# Mutating a minibinder against a DUF4365 domain

The target was a DUF4365 domain-containing protein from Pseudomonadota: MDPQKQKEQFQYAYVCALAAHAGLNRGSFDVDDDSIDITFQAKGNFGSGRLRSPMIQVQLKCSSQQMIADDVIKFPLKIKNYNDLRGDDVVVPRYLAVLLVPDDLEEWIAHNEDHIALFKSCHWLSLRDYGPTDNQTTVTVDVPLSQRLTSKTLWQMMDRASAGESL

The starting binder had 63 residues: GKKIKVELVKKINGNEVLVSLEFDEEDESVEFKQENEDIELTDEEFYELSDELADKLKEKKNQ

Co-folded model of the target and the binder:
């Protein structure tokens, strides 16, 4: 498996572990015309909103070479990915999730006697309020380090989706 | 403001593609650019190059 494929599989497993802990169902699309790597869903009544069986959609990115300035990740997106994630005109709320991993593959997982640790942290961004751009190839977005993706965050995203909203 | 720029040349399907990453210290913006935009990069190619450029930029900022 080549290194980029390893990053893709690792980030998928990382986020799926969070979702399992949050009690969310999961799926993926084989067709990625919408730049969506994974869909999470709740069964029936969920959260505090009126909508049953809410869903959220996530594009997953993993980076070992992050650009961090002033508490944000400066993350270049392909223009197609940017346009597929932005806007409030979609039925299912969409998020970007960036998993930061160590440069050394051996540090991605620490194995201990009674637990394992997956390194380092995952951060989310909603582009719901982002507009169109004149950029031809890329748009750089700011992913706040304070916006950590955890099982609690995934639960809260789904709760907001039950009200037809994003976080 | 001061701008820091790094570049890479990569062969993709037999074509040389020049990509760059520019950091503006004044507004802390980051811009990825590709010469010869007619050569379409896959998601894998784009994000791998973006990571390589980010590493180069980090090294240059530490000089």
């Amino acid at each position: 498996m080549d290194p980029q494929k390893q990053k893709e599989q690792f980030q998928y497993a990382y986020v799926c572990a969070l979702a399992a802990h949050a009690g969310l169902n999961r799926g993926s699309f084989d067709v990625d015309d919408d730049s969506i790597d994974i869909t999470f869903q709740a069964k029936g009544n969920f959260g505090s909103g009126r909508l049953r069986s809410p869903m959220i959609q996530v594009q997953l990115k993993c980076s070992s070479q992050q650009m961090i300035a002033d508490d944000v990740i400066k993350f270049p997106l392909k223009i197609k990915n940017y346009n597929d994630l932005r806007g409030d005109d979609v039925v299912v709320p969409r998020y970007l999730a960036v998993l930061l991993v160590p440069d050394d593959l051996e540090e991605w997982i620490a194995h201990n006697e009674d637990h394992i640790a997956l390194f380092k942290s995952c951060h989310w961004l909603s582009l719901r309020d982002y507009g169109p751009t004149d950029n031809q190839t890329t748009v750089t977005v700011d992913v706040p380090l304070s916006q950590r993706l955890t099982s609690k965050t995934l639960w809260q995203m789904m709760d907001r989706a039950s009200a037809g909203e994003s976080l | 403001g001061k701008k820091i720029k790094v570049e890479l040349v990569k062969k993709i399907n037999g074509n040389e593609v020049l990509v760059s990453l520019e950091f503006d210290e004044e507004d802390e913006s980051v811009e990825f650019k590709q010469e010869n935009e007619d050569i379409e990069l896959t998601d894998e190619e784009f994000y791998e190059l973006s990571d390589e450029l980010a590493d180069k930029l980090k090294e240059k900022k530490n000089q």

The site centered on the target's strand residues K74 to K78, flanked by one loop carrying M67 and A69 and another carrying T137 and T138. Target K7, K61 and N81 also took part. The starting binder met this surface mainly with its third strand and its helix.

The structures and binding effects described here may be plausible, but all were computed and none was measured. Each mutant was built from the reference, meaning the best design so far, and compared with it.

## D to K at position 51, L to V at position 57

In the binder's helix, D51 formed a salt bridge with target K7 and a hydrogen bond with S63, while L57 rested against target M67. The double mutant was far inferior by the score, with no reliable binding pose. A lysine facing K7 probably turned attraction into repulsion, although the shorter valine may also have cost packing.

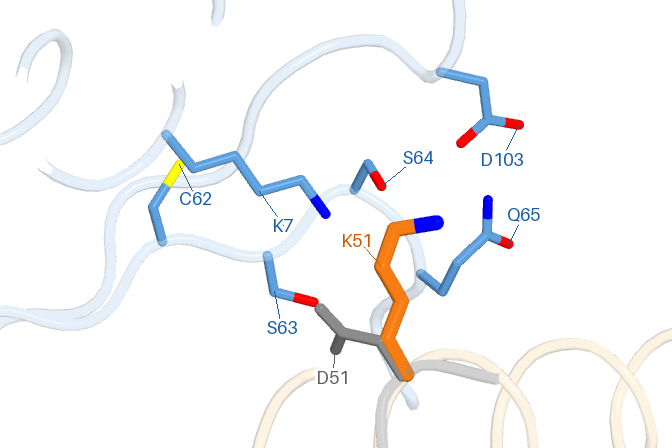
D to K at position 51, overlaid on the reference pose near target K7, S63 and Q65, with the old side chain gray, the new one orange and target residues blue. These views use one predicted model apiece and draw its polar contacts as dashes; the description keeps to bonds found in a majority of the models.

## E to K at position 28, F to Y at position 46, D to S at position 51

Binder E28, on the third strand, lay against target A69, near the like-charged D70. In the helix, F46 covered target P76, L77, K78 and T138, and D51 paired with target K7. By the score this mutant was superior, and it became the reference.

Y46 kept the ring's packing and added hydrogen bonds to target T138 and the backbone of P76. K28 lay against target A69 and D70 without the charge conflict, while S51 gave up the salt bridge. The new hydroxyl and the relieved repulsion could both have helped, but neither was tested alone.

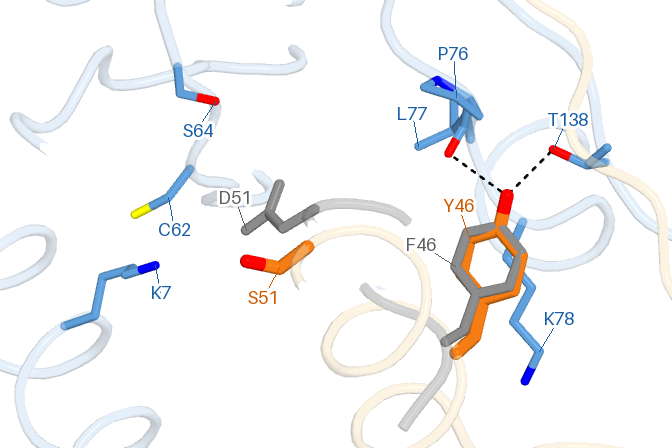
F to Y at position 46 and D to S at position 51, with target K7, P76, K78 and T138.

## Y to W at position 46

Binder Y46 both packed against the target's P76 to K78 stretch and hydrogen-bonded to P76 and T138. Tryptophan proved far inferior by the score, and the binder had no dependable placement. Its larger double ring probably fitted poorly, and it could not reproduce the tyrosine's hydroxyl.

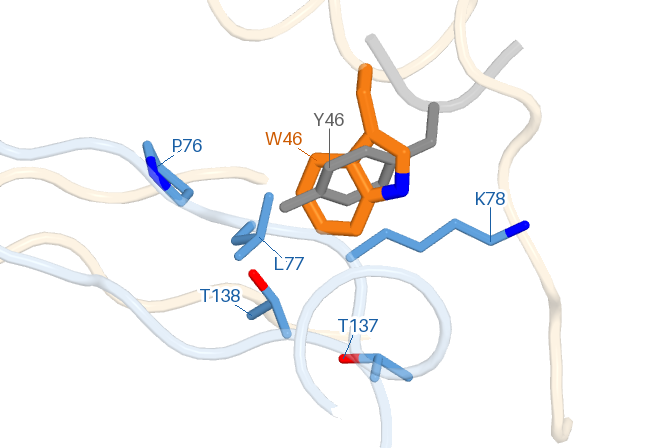
Y to W at position 46, overlaid on the reference pose beside target P76, L77, K78 and T138.

## Y to P at position 46, A to G at position 54

This mutant replaced the same tyrosine along with A54, which touched target M67 and made a backbone hydrogen bond to Q66. The score marked it as far inferior, and no convincing complex emerged. Proline and glycine both tend to destabilize helices, so the damage may have gone beyond losing the ring.

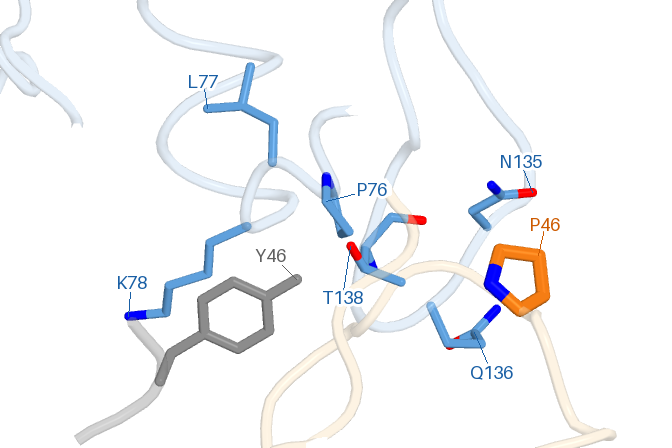
Y to P at position 46, overlaid on the reference pose near target P76, K78 and T138.

## V to F at position 30, E to R at position 37

Binder V30, on the third strand, touched target K74 and made a backbone hydrogen bond to T140. Loop residue E37 lay against target Q136 and T137. The pair was far inferior by the score and left the pose uncertain. Phenylalanine may have crowded the strand contact, though the charge reversal could have contributed too.

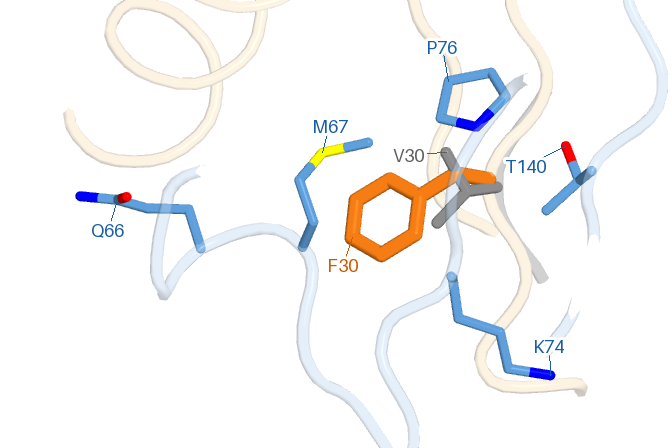
V to F at position 30, with target M67, K74, P76 and T140.

## S to V at position 50

S50, in the binder's helix, only grazed target P76. The valine mutant came out superior by the score and was carried forward.

V50 packed against P76, while binder A54 lost its backbone hydrogen bond to target Q66. Proline offers a nonpolar ring, and valine's two methyl groups probably covered it better than a small polar serine could.

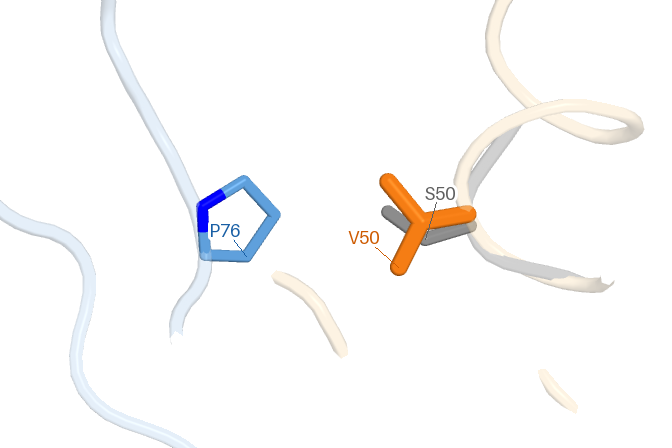
S to V at position 50, beside target P76.

## Y to T at position 46, Y to A at position 47

Next to binder Y46 and its contacts around target P76, Y47 packed against target K61, F75, K78 and N81. It also hydrogen-bonded to N81 and the backbone of K78. Replacing both gave a mutant far inferior by the score, without a trustworthy pose. Two small side chains presumably could not fill the space or supply the same hydrogen bonds.

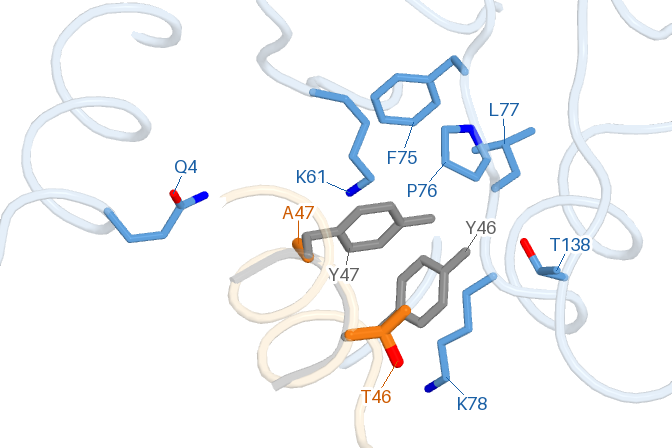
Y to T at position 46 and Y to A at position 47, overlaid on the reference pose near target K61, F75, P76 and K78.

## E to D at position 45

E45 sat in the binder's helix with no lasting target contact. The mutant was about level by the score, so the reference stayed. D45 made no lasting contact either, and shortening a side chain outside the interface while keeping its charge apparently mattered little.

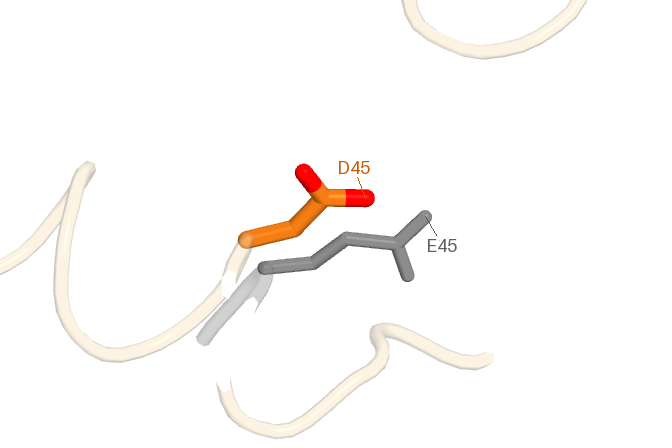
E to D at position 45, with no target residue near enough to draw.

## K to I at position 28, L to Y at position 41

Binder K28 lay against target A69 and D70 and made a backbone hydrogen bond to K74. Loop residue L41 made one to target K78. Together the mutations were superior by the score, and both entered the reference.

I28 packed against target M67 and K74, while Y41 kept the bond to K78 and added packing on T137. The binder's third strand also changed partners: D27 gained a salt bridge with target K74, F32 reached T137, and V30 left K74 and T140 for P76. Isoleucine suits methionine and the hydrocarbon stem of lysine, but the gain could have come from either mutation.

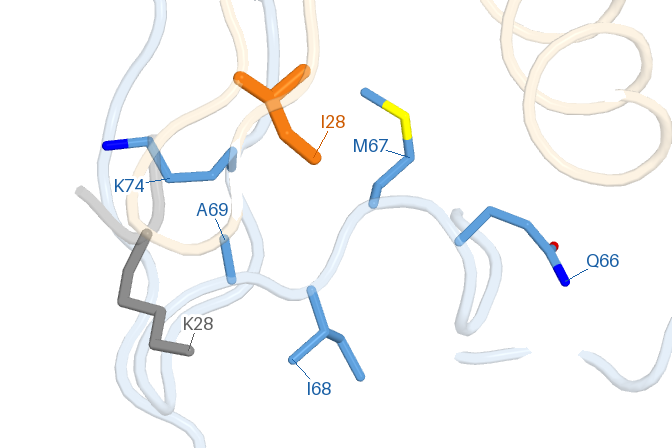
K to I at position 28, with the old binder overlaid on the new pose near target M67, A69 and K74.

## I to V at position 28, D to E at position 43, E to P at position 48

Binder I28 touched target M67 and K74. In the helix, D43 formed salt bridges with target K61 and K78 despite lying near D34, and E48 touched target Q4 near D2. The triple mutant was far inferior by the score.

V28 moved to target A69 and D70, and binder D27 lost its salt bridge. E43 kept the bridge to target K61 and gained a hydrogen bond to N81, but lost K78. P48 still touched target Q4, though it may have strained the helix. Any of these changes could have contributed.

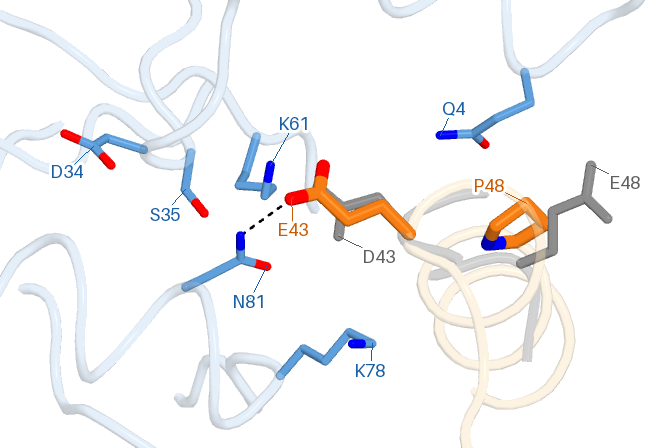
D to E at position 43 and E to P at position 48, with target Q4, D34, K61, K78 and N81.

## F to Y at position 23, E to P at position 37

F23, on the binder's second strand, only brushed target I68 and A69, and E37 only brushed target Q136. The score left this mutant roughly tied with the reference, which was kept. Y23 grazed target Q66 and I68, and P37 grazed Q136, suggesting that both positions were too peripheral to matter much.

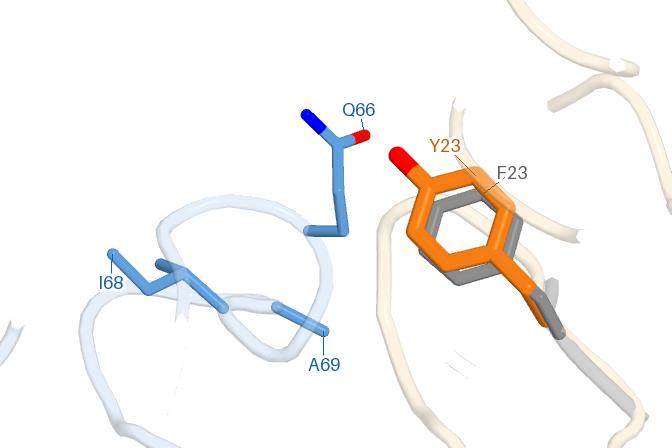
F to Y at position 23, near target Q66, I68 and A69.

## I to V at position 28, F to S at position 32

Both residues belonged to the binder's third strand, with I28 against target M67 and K74 and F32 against target T137. Far inferior by the score, this mutant had no well-defined pose. Both mutations removed nonpolar bulk, which probably weakened the strand's packing.

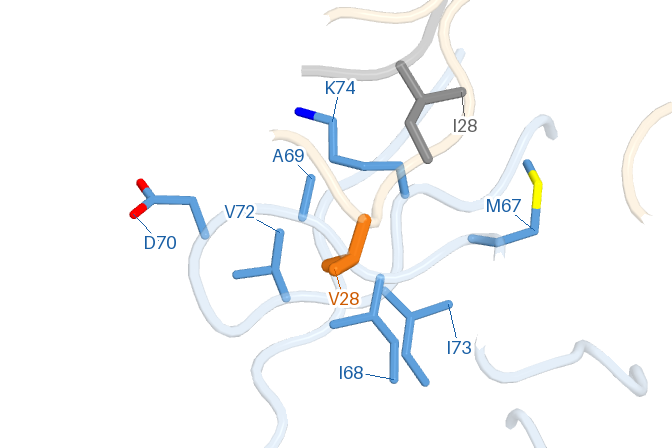
I to V at position 28, overlaid on the reference pose near target M67, A69 and K74.

## F to N at position 32

Here binder F32, which touched target T137, was replaced alone. That was enough to make the mutant far inferior by the score and its placement unreliable. One modest contact hardly explains so large a drop, so the ring may also have supported the binder's own fold. That would fit the serine mutant too.

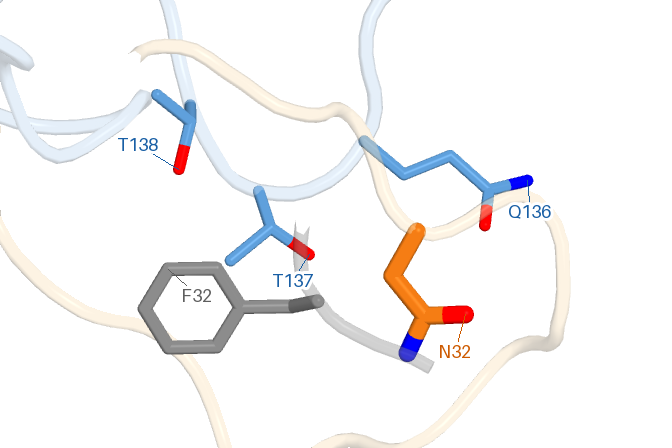
F to N at position 32, overlaid on the reference pose beside target Q136, T137 and T138.

## E to P at position 26, V to A at position 30, Q to H at position 34

Binder loop residue E26 skimmed target A69 and D70. On the third strand, V30 packed against target P76 and Q34 skimmed target T137. The result was inferior by the score.

P26 touched target D70, A30 still reached P76, and H34 remained marginal. Binder L57 lost its contact with target Q66, but other contacts appeared. Thinner packing from alanine is one possibility, though the contacts gave no clear explanation.

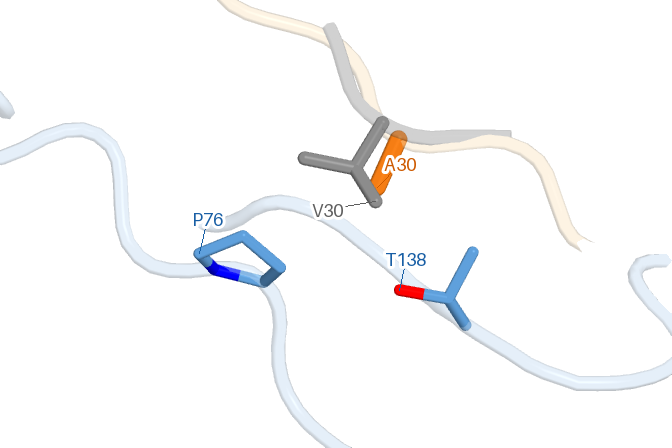
V to A at position 30, with target P76 and T138.

## I to D at position 28, D to I at position 43, Y to F at position 46

Binder I28 packed against target M67 and K74, D43 bridged target K61 and K78, and Y46 hydrogen-bonded to target P76 and T138. By the score the mutant was far inferior, and it yielded no credible pose. It put a charge at a nonpolar contact, removed the acid between two lysines and deleted the hydroxyl, so no single cause could be assigned.

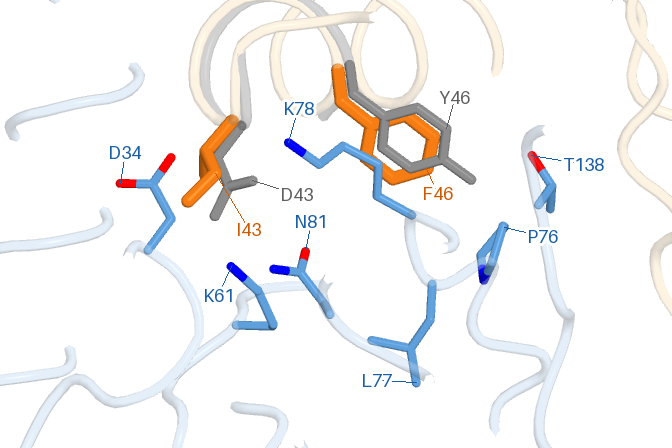
D to I at position 43 and Y to F at position 46, overlaid on the reference pose near target K61, P76, K78 and T138.

## D to E at position 43, Y to R at position 47

Binder D43 and Y47 both engaged target K61 and K78, one through charge and the other largely through packing. Changing them produced a far inferior score and no settled pose. Arginine was probably repelled by those lysines, but E43 had appeared in another far inferior mutant and could share responsibility.

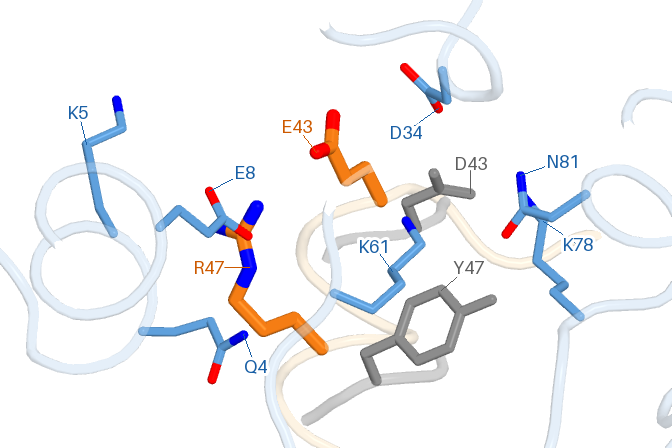
D to E at position 43 and Y to R at position 47, overlaid on the reference pose near target D34, K61, K78 and N81.

## D to F at position 27

D27, on the binder's third strand, formed a salt bridge with target K74. With phenylalanine there, the design was inferior by the score. F27 only grazed target A69, so the mutation seemed to surrender a useful charge pair for almost no packing.

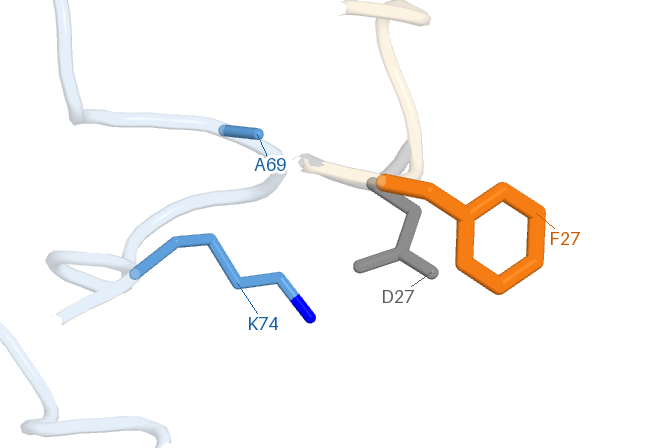
D to F at position 27, with target A69 and K74.

## F to M at position 23

Binder F23 made only glancing contact with target I68 and A69. Methionine left the score essentially unchanged and was not adopted. M23 brushed target Q66 and I68, much as tyrosine had, again suggesting a tolerant position at the rim.

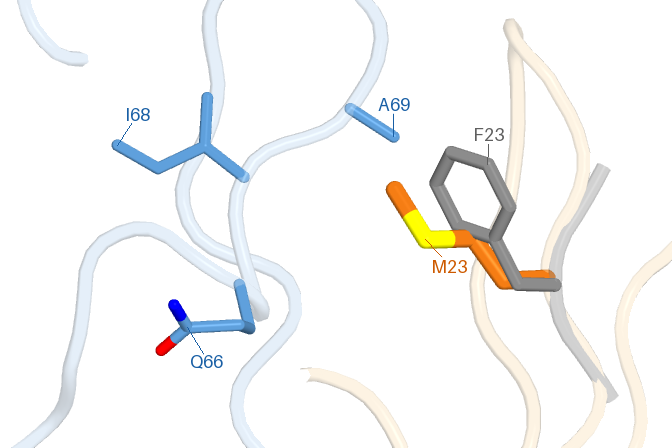
F to M at position 23, near target Q66, I68 and A69.

## The final design and what the target wants

The best design was the reference that gained I28 and Y41: GKKIKVELVKKINGNEVLVSLEFDEEDISVEFKQENEDIEYTDEEYYELVSELADKLKEKKNQ

It differed from the start by E to I at position 28, L to Y at position 41, F to Y at position 46, S to V at position 50 and D to S at position 51. It was far superior to the start by the score, with a confidently predicted interface.

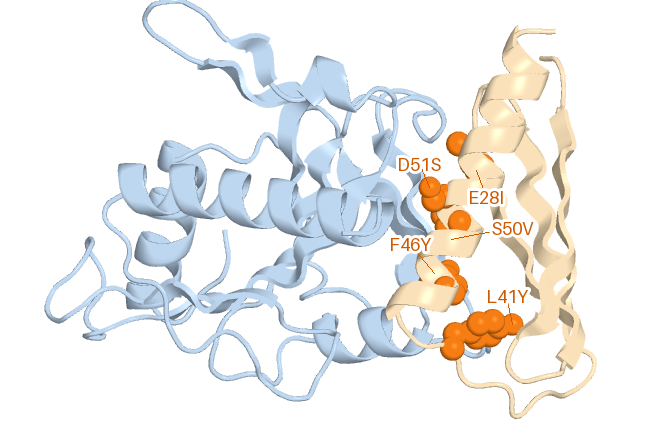
The final complex, with the target pale blue, the binder pale orange and the side chains that differ from the start as orange spheres.

The predictions favored an interface built around the target's K74 to K78 strand. Tyrosines at binder positions 46 and 47 supplied both packing and hydrogen bonds there, and valines at 30 and 50 covered target P76. Isoleucine at 28 met target M67, while aromatic rings at 32 and 41 met target T137. Aspartates suited the lysines, with binder D27 facing target K74 and binder D43 facing target K61 and K78. The single mutations gave the clearest support for D27, F32, Y46 and V50, whereas the other preferences rested on combined changes.

The predictions argued against tryptophan at binder position 46, a small polar residue at 32 and loss of the acid at 27. Less directly, they disfavored positive charges at 47 or 51, a bulky ring at 30, and proline or glycine in the binding helix. Binder positions 23 and 45 tolerated the substitutions tried, with no predicted gain in binding.